Side-chain substitutions in an antibody Fv against a cytoplasmic protein

The target was a cytoplasmic protein, or possibly one domain of it: MFDAKIIKEAVNQTMPFGKYAGRKLLHLPEPYLVWFHQKGFPSGKLGEQLALMYEVKLNGLESMLAPLLDDQEKLINQYEK

The starting Fv, numbered sequentially along each chain, was: VH: QVQLQESGPGLVKPSETLSLTCTVSGFSLRFSFLHWVRQAPGKGLEWLGVILPLEITRYNTPFTSRLTISVDTSKNQFSLKLSSVTAADTAVYYCARSNASDGDHWGQGTLVTVSS VL: EIVLTQSPDFQSVTPKEKVTITCRASQSVGKRLHWYQQKPDQSPKLLIKHASILESGIPSRFSGSGSGTDFTLTINSLEAEDAATYYCQQRLGNSWTFGQGTKLEIK

Here is the predicted structure of the unmutated complex.
Amino acid sequence: MFDAKIIKEAVNQTMPFGKYAGRKLLHLPEPYLVWFHQKGFPSGKLGEQLALMYEVKLNGLESMLAPLLDDQEKLINQYEK
Amino acid sequence: QVQLQESGPGLVKPSETLSLTCTVSGFSLRFSFLHWVRQAPGKGLEWLGVILPLEITRYNTPFTSRLTISVDTSKNQFSLKLSSVTAADTAVYYCARSNASDGDHWGQGTLVTVSS
Amino acid sequence: EIVLTQSPDFQSVTPKEKVTITCRASQSVGKRLHWYQQKPDQSPKLLIKHASILESGIPSRFSGSGSGTDFTLTINSLEAEDAATYYCQQRLGNSWTFGQGTKLEIK
């Protein structure tokens, strides 16, 4: 049973705290997601979404999900440098 | 509990299409990545492809022209079609599911022989 | 294509001993390297993900290490049930490959 709303929602979620607050979860650095996995993901919906992005990163599938980003992500990507 | 079971014909003639179905049971399909992997007799593992939600697919490069992976969410099934098979496609075919919350789950495998 | 080369191809080992299996990638895969166990007539089972993270339910005698091109799977006190073929797998980009396998047998 696939729920496309869940993955689209996770991809477009922004990090609510920490070093990368405000960044889309899809664009969190791999080491940061690995750190969360080792420490433990937060409980609840955000934790499930971070676990999904962790799996995406570890399987090298970021580019397959990039088309699901909303239009605002193009402007945000200019600031990652 | 998540379980996967491959099904399909065990014998396929050369040049025809190999068609397999994987039936999944259990309620932990959220955020599931669904894979097909094969293993020729006496050989190592070979990844074929993956399907994600919204039917986003990625196929291993040698198979991009022959392989289709699809999902039928109403039946909790996903399928593999491999066209134009030869004897080199004889293998045990596995379906597998990966999920960061629930881990990895594999079917038991099904042998498909390509022979006249 | 990223080629993974395992060493050794085969090893006969005594229970309770330490076993080390290596995997070398033809180019850097960072830590996107995973280890699988396959017992005779069974499907593969994930042991280690991201080079060193032990999968849930896997005994703590298994561990992994490495990054870049050189990786190691270690079994610190071999059990008879660990007789199997072990595969490394890289998941970089859109071409996932497995190593050729390492078969462990119990003396």
């Amino acid at each position: 049973m696939f729920d496309a709303k869940i993955i689209k929602e996770a991809v477009n979620q922004t990090m609510p705290f920490g070093k990368y607050a405000g960044r889309k979860l899809l664009h969190l650095p791999e080491p940061y997601l690995v750190w969360f996995h080792q420490k433990g993901f937060p409980s609840g919906k955000l934790g499930e979404q971070l676990a999904l992005m962790y799996e995406v990163k570890l399987n090298g599938l970021e580019s397959m999900l990039a088309p699901l980003l909303d239009d605002q992500e193009k402007l945000i990507n200019q600031y990652e440098k | 509990q998540v379980q996967l079971q491959e099904s399909g014909p065990g014998l396929v003639k050369p040049s025809e299409t190999l068609s397999l179905t994987c039936t999944v049971s259990g309620f932990s399909l959220r955020f599931s990545f669904l894979h097909w992997v094969r293993q020729a007799p006496g050989k190592g593992l070979e990844w074929l492809g993956v399907i994600l939600p919204l039917e986003i697919t990625r196929y291993n490069t040698p198979f991009t022209s022959r392989l289709t992976i699809s999902v039928d969410t109403s039946k909790n099934q996903f399928s593999l079609k491999l066209s134009s098979v030869t004897a080199a496609d004889t293998a045990v075919y596995y379906c597998a599911r990966s999920n960061a919350s629930d881990g990895d789950h594999w079917g038991q495998g099904t042998l498909v022989t390509v022979s006249s | 294509e990223i080629v993974l080369t395992q060493s050794p191809d085969f090893q006969s080992v005594t229970p309770k001993e330490k076993v080390t299996i290596t995997c070398r990638a033809s180019q850097s895969v960072g830590k996107r390297l995973h280890w699988y166990q396959q017992k005779p007539d069974q499907s593969p089972k994930l042991l280690i993900k991201h080079a060193s993270i032990l999968e849930s339910g896997i005994p703590s005698r298994f561990s992994g290490s490495g990054s870049g091109t050189d990786f190691t799977l270690t079994i610190n006190s071999l059990e008879a049930e660990d007789a199997a073929t072990y595969y490394c797998q890289q998941r970089l980009g859109n071409s996932w490959t497995f190593g050729q396998g390492t078969k462990l047998e119990i003396k």

All structures and binding effects here were computed, and would need confirming by experiment.

The first mutant put tyrosine in place of VL Arg32, which formed salt bridges with target Glu30 and Glu62 and hydrogen-bonded to the Lys57 backbone. Predicted binding was weaker. The complex could not be modelled reliably, but the two glutamates probably called for a positive partner.

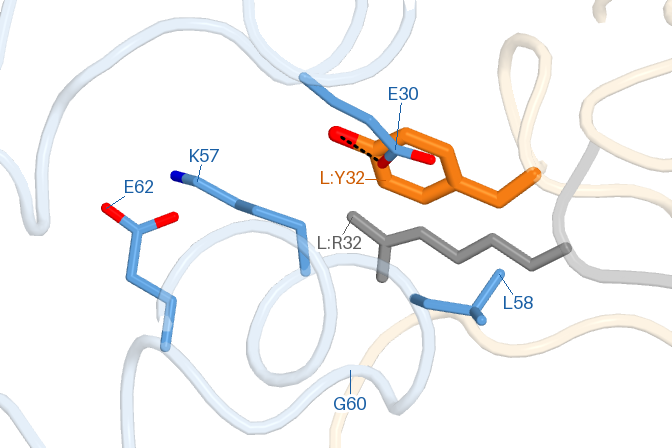
Tyrosine (orange) in place of VL Arg32 (gray), with target residues including Glu30, Lys57 and Glu62 (blue). In every panel, a dashed line is a polar contact in that particular model; the text counts only contacts that most of the models share.

Methionine was tried in place of VH Leu54, which rested against target Ala4 and Leu68. The calculation had no preference. Methionine kept both contacts and added target Ile7, apparently an even trade between hydrophobic side chains.

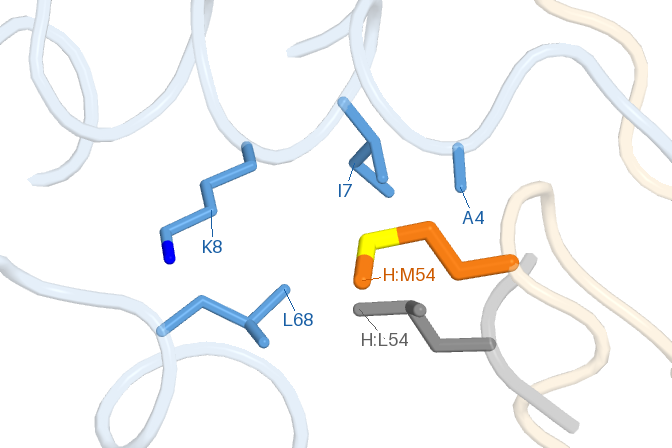
Methionine in place of VH Leu54, near target Ala4, Ile7 and Leu68.

Valine in place of VH Ala100, a contact of target Ala51, left predicted binding much the same. Valine met target Leu58 and its backbone hydrogen-bonded to Glu55, but losses elsewhere, at target Val56 and Asn59, may have offset this.

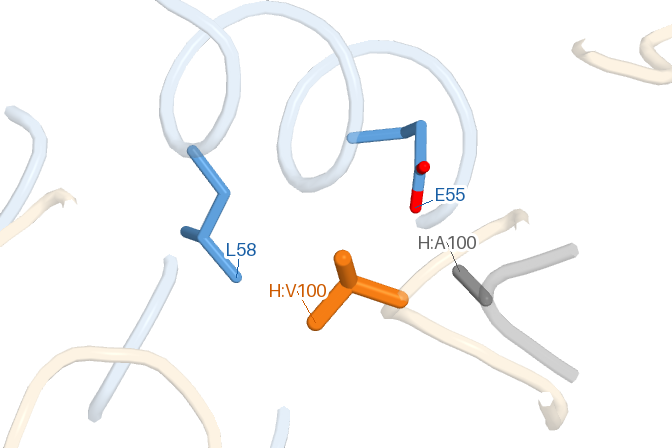
Valine in place of VH Ala100, with target Glu55 and Leu58 and the old binder overlaid on the new pose.

Next came arginine in place of VH Ser101, which only grazed target Ala51. This was a better predicted binder and became the parent sequence. Arginine lay against target Phe41 and hydrogen-bonded to the backbones of Pro42 and Gly47, so its longer reach likely helped.

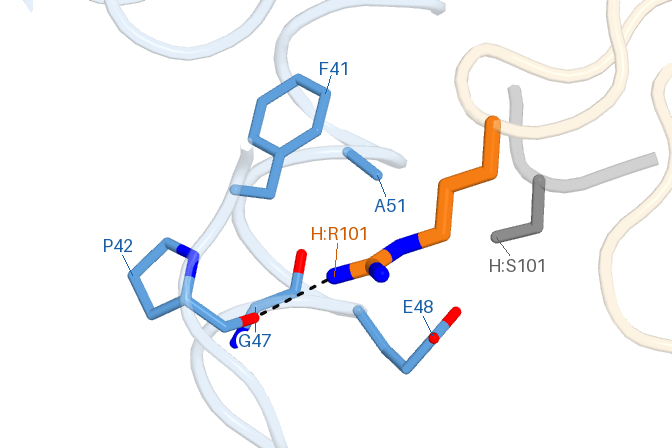
Arginine in place of VH Ser101, near target Phe41, Pro42 and Gly47.

One mutant combined tyrosine in place of VH Leu52, threonine in place of VH Ile56 and alanine in place of VL Arg32. The leucine had touched target Leu61, the isoleucine had brushed Met64, Leu65 and Leu68, and the arginine had paired with Glu30 and Glu62. Predicted binding was far weaker. No dependable structure emerged; losing the charge was a plausible cause, though the VH changes could have contributed.

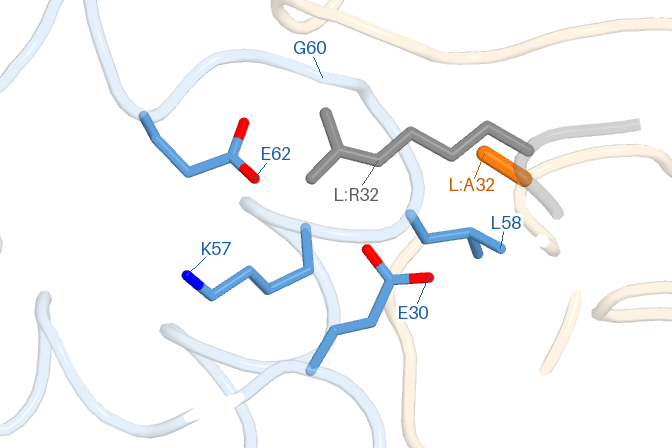
Alanine in place of VL Arg32, overlaid on the earlier pose with target Glu30 and Glu62.

Serine went in place of VH Arg30, glycine in place of VH Phe31 and tyrosine in place of VL Leu92. Both VH residues had contacted target Ile6, and the phenylalanine also target Leu52, while the VL leucine had no lasting partner. The mutant was level by the score. Serine hydrogen-bonded to the target Met1 backbone, perhaps compensating for the missing ring, as glycine only skimmed target Leu52. Tyrosine found no stable contact.

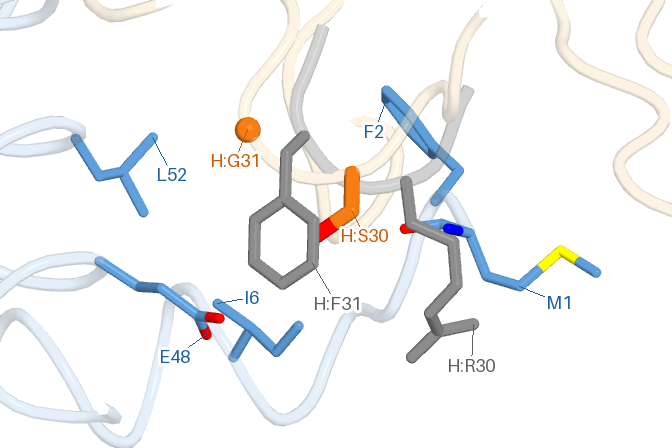
Serine and glycine in place of VH Arg30 and Phe31, near target Met1, Ile6 and Leu52.

Proline was tested in place of VH Leu54, which in this parent hardly reached target Asp3. The calculation favored it, and it was carried forward. Proline sat against target Asp3 and Ala4, while VH Phe31 and Leu52 gained contact with target Ile7. Since flexible methionine had made no difference earlier, proline may have helped by shaping the loop.

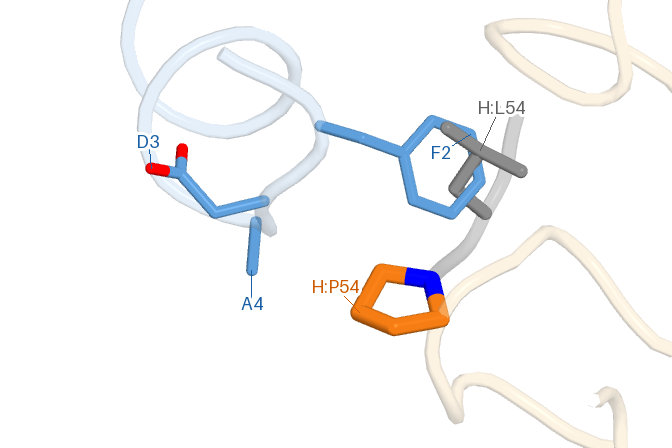
Proline in place of VH Leu54, near target Phe2, Asp3 and Ala4.

The next mutant had serine in place of VH Arg30 and asparagines in place of VH Pro53 and Ile56. On the target, the arginine had touched Phe2 and Ile6 and paired with Glu48, the proline had met Phe2, and the isoleucine had covered Ile7, Met64 and Leu65. It was a poorer predicted binder. Serine scarcely met target Met1, VH Asn53 retained Phe2, and VH Asn56 kept only Met64. Polar groups probably suited this hydrophobic surface less well.

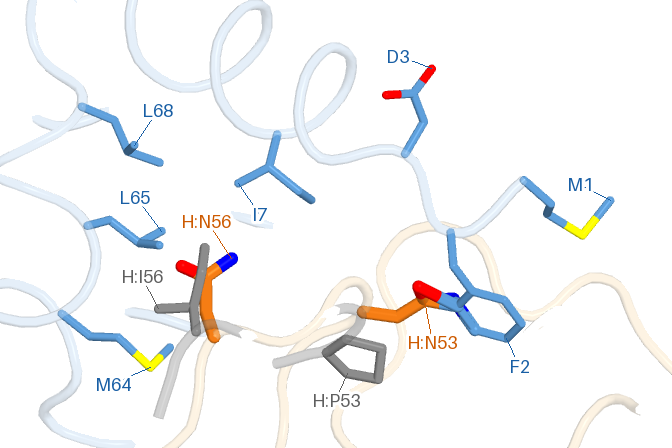
Asparagines in place of VH Pro53 and Ile56, near target Phe2, Ile7, Met64 and Leu65.

Threonine in place of VH Arg30 was then combined with histidine in place of VH Asn99, which grazed target Glu55, and lysine in place of VL Arg32, which bridged target Glu30 and Glu62 but lay near the positive Lys57. Predicted binding was stronger, and all three entered the parent sequence. Threonine kept target Phe2 and Ile6 without the Glu48 salt bridge, and histidine made only marginal contacts. Lysine held target Glu30 and the Lys57 backbone, possibly with less repulsion, although no substitution could be credited alone.

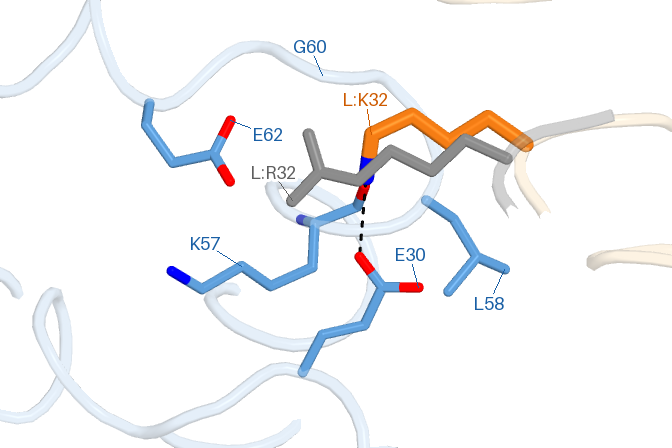
Lysine in place of VL Arg32, near target Glu30, Lys57 and Glu62.

Another mutant carried proline in place of VH Val50, asparagine in place of VH Ser98 and tryptophan in place of VL Arg91. The valine had lacked a steady partner, whereas the serine had hydrogen-bonded to target Glu55 and the arginine to Asn59. The calculation strongly disfavored it. All three new residues found target contacts: proline at Leu61 and Met64, asparagine at Leu58 and Asn59, and tryptophan at Lys57, Asn59 and Gly60. However, VH Phe33 lost target Leu52 and VH Ala100 lost Ala51, suggesting a disturbed fit nearby.

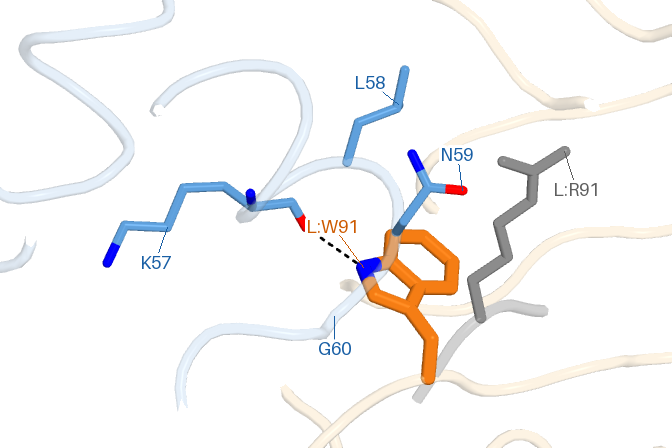
Tryptophan in place of VL Arg91, near target Lys57, Asn59 and Gly60.

Lysine in place of VH Arg58 came with isoleucine in place of VL His34 and arginine in place of VL Lys49. The VH arginine had hydrogen-bonded to target Gly60 and Ser63 and touched Leu61 and Met64. The histidine had brushed target Leu58, and the VL lysine had leaned on Tyr54 and Leu58. Predicted binding was essentially unchanged. VL Arg49 formed a salt bridge with target Glu55 while VH Lys58 gave up Ser63 and Leu61, so gains and losses may have cancelled.

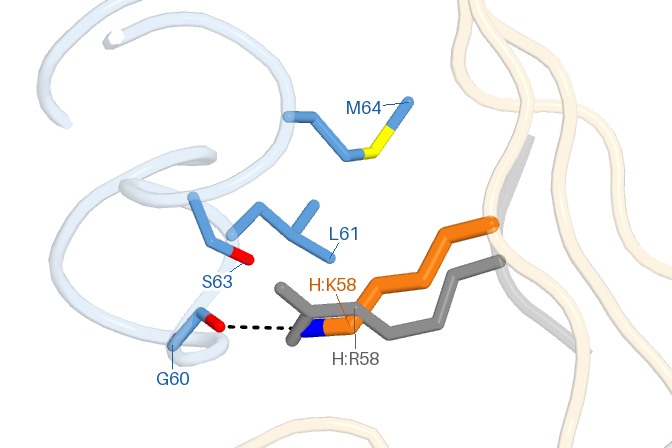
Lysine in place of VH Arg58, near target Gly60, Ser63 and Met64.

Phenylalanine in place of VH Leu52, which contacted target Ile7 and Leu52, proved inferior by the score. The ring kept both contacts and reached target Leu65, which VH Ile56 lost. The extra bulk may have crowded that neighbor.

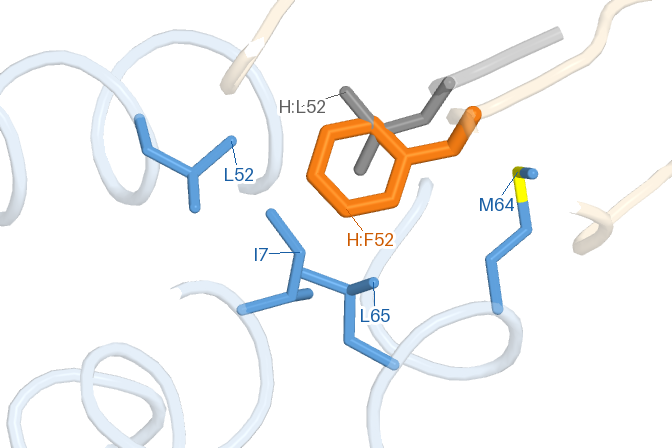
Phenylalanine in place of VH Leu52, near target Ile7, Leu52 and Leu65.

Lysine was also tried alone in place of VH Arg58, the partner of target Gly60 and Ser63. It gave a comparable predicted binder. Only the contact with target Met64 remained, implying that the hydrogen bonds contributed little.

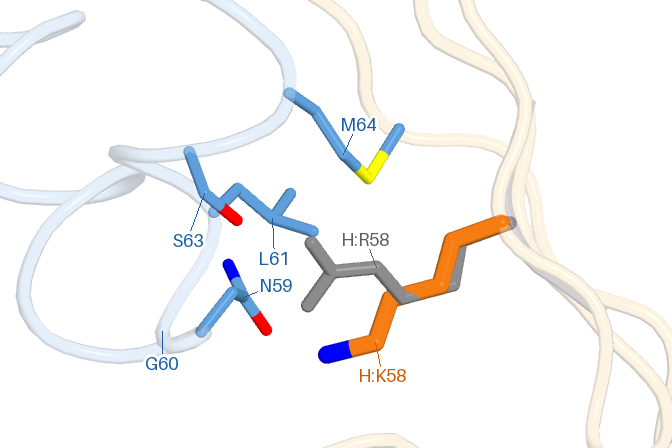
Lysine alone in place of VH Arg58, near target Gly60, Ser63 and Met64.

Leucine went in place of VH Ser98, which hydrogen-bonded to target Glu55. Predicted binding was far stronger, and this mutant became the parent sequence. Leucine itself only grazed target Asn59, too little to explain the gain. It may have repositioned its loop, since VH His99, Ala100 and Arg101 now lay against target Glu55, Leu58 and His37, respectively.

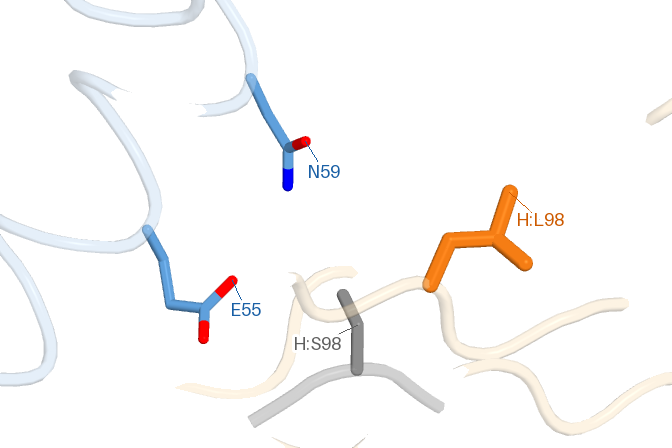
Leucine in place of VH Ser98, near target Glu55 and Asn59.

Phenylalanine in place of VH Pro54 was joined by asparagine in place of VH Arg101 and glutamine in place of VL Lys32. On the target, the proline had touched Phe2 and Ala4, the arginine His37, Phe41 and Tyr54, and the lysine Glu30. The mutant was a much poorer predicted binder. Its placement was uncertain, but removing two positive charges and a loop constraint together was probably costly.

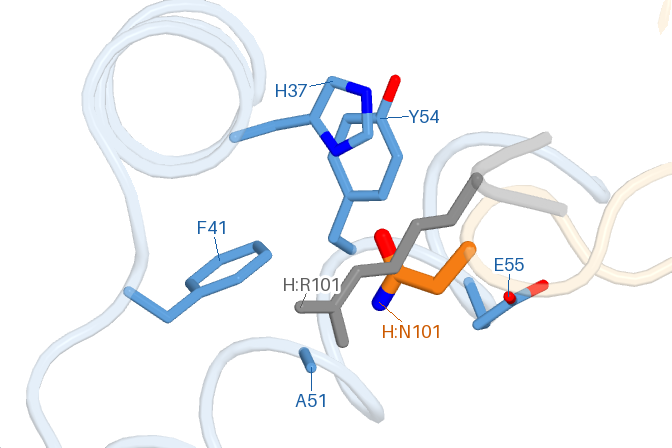
Asparagine in place of VH Arg101, with target His37, Phe41 and Tyr54.

Histidine was tested in place of VH Arg58, which now hydrogen-bonded to target Ser63 and rested on Met64. The calculation rated the two about equally, so arginine stayed. Like lysine, histidine kept target Met64, perhaps the more useful contact.

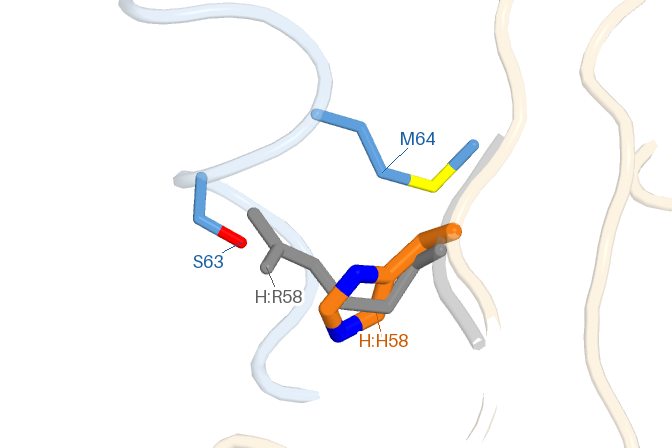
Histidine in place of VH Arg58, near target Ser63 and Met64.

The best design, far superior to the start by the score, carried VH Thr30, Pro54, Leu98, His99 and Arg101 with VL Lys32: VH: QVQLQESGPGLVKPSETLSLTCTVSGFSLTFSFLHWVRQAPGKGLEWLGVILPPEITRYNTPFTSRLTISVDTSKNQFSLKLSSVTAADTAVYYCARLHARDGDHWGQGTLVTVSS VL: EIVLTQSPDFQSVTPKEKVTITCRASQSVGKKLHWYQQKPDQSPKLLIKHASILESGIPSRFSGSGSGTDFTLTINSLEAEDAATYYCQQRLGNSWTFGQGTKLEIK

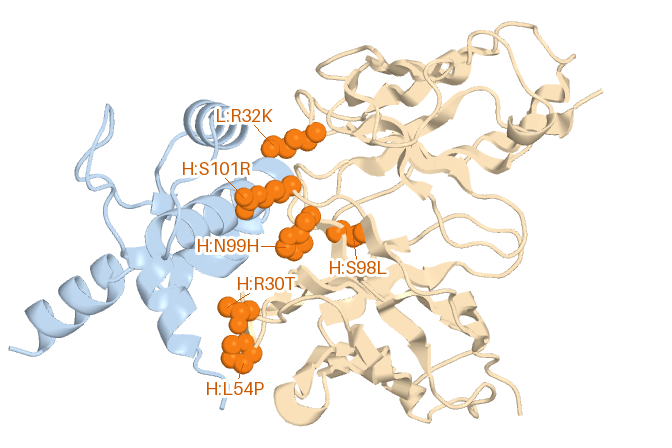
The final complex, with the target pale blue, the binder pale orange and side chains differing from the start as orange spheres.

Overall, the predictions favored hydrophobic side chains at VH Phe31, Phe33, Leu52 and Ile56 over the target surface formed by Ile6, Ile7, Leu52, Leu61 and Met64, although VH Phe31 was replaceable in one combination. They also favored a positive residue at VL 32 facing target Glu30, a long arginine at VH 101 reaching the target's aromatic rings, and proline at VH 54 and leucine at VH 98, probably for loop shape. VL Arg91 and Trp96 held target Asn59 in the model, while VH 58 tolerated lysine or histidine. The calculation disfavored a neutral residue at VL 32 and an aromatic ring at VH 52. On evidence from combinations only, it also argued against polar residues at VH 53 and 56, and against introducing VH Pro50, VH Asn98 and VL Trp91 together.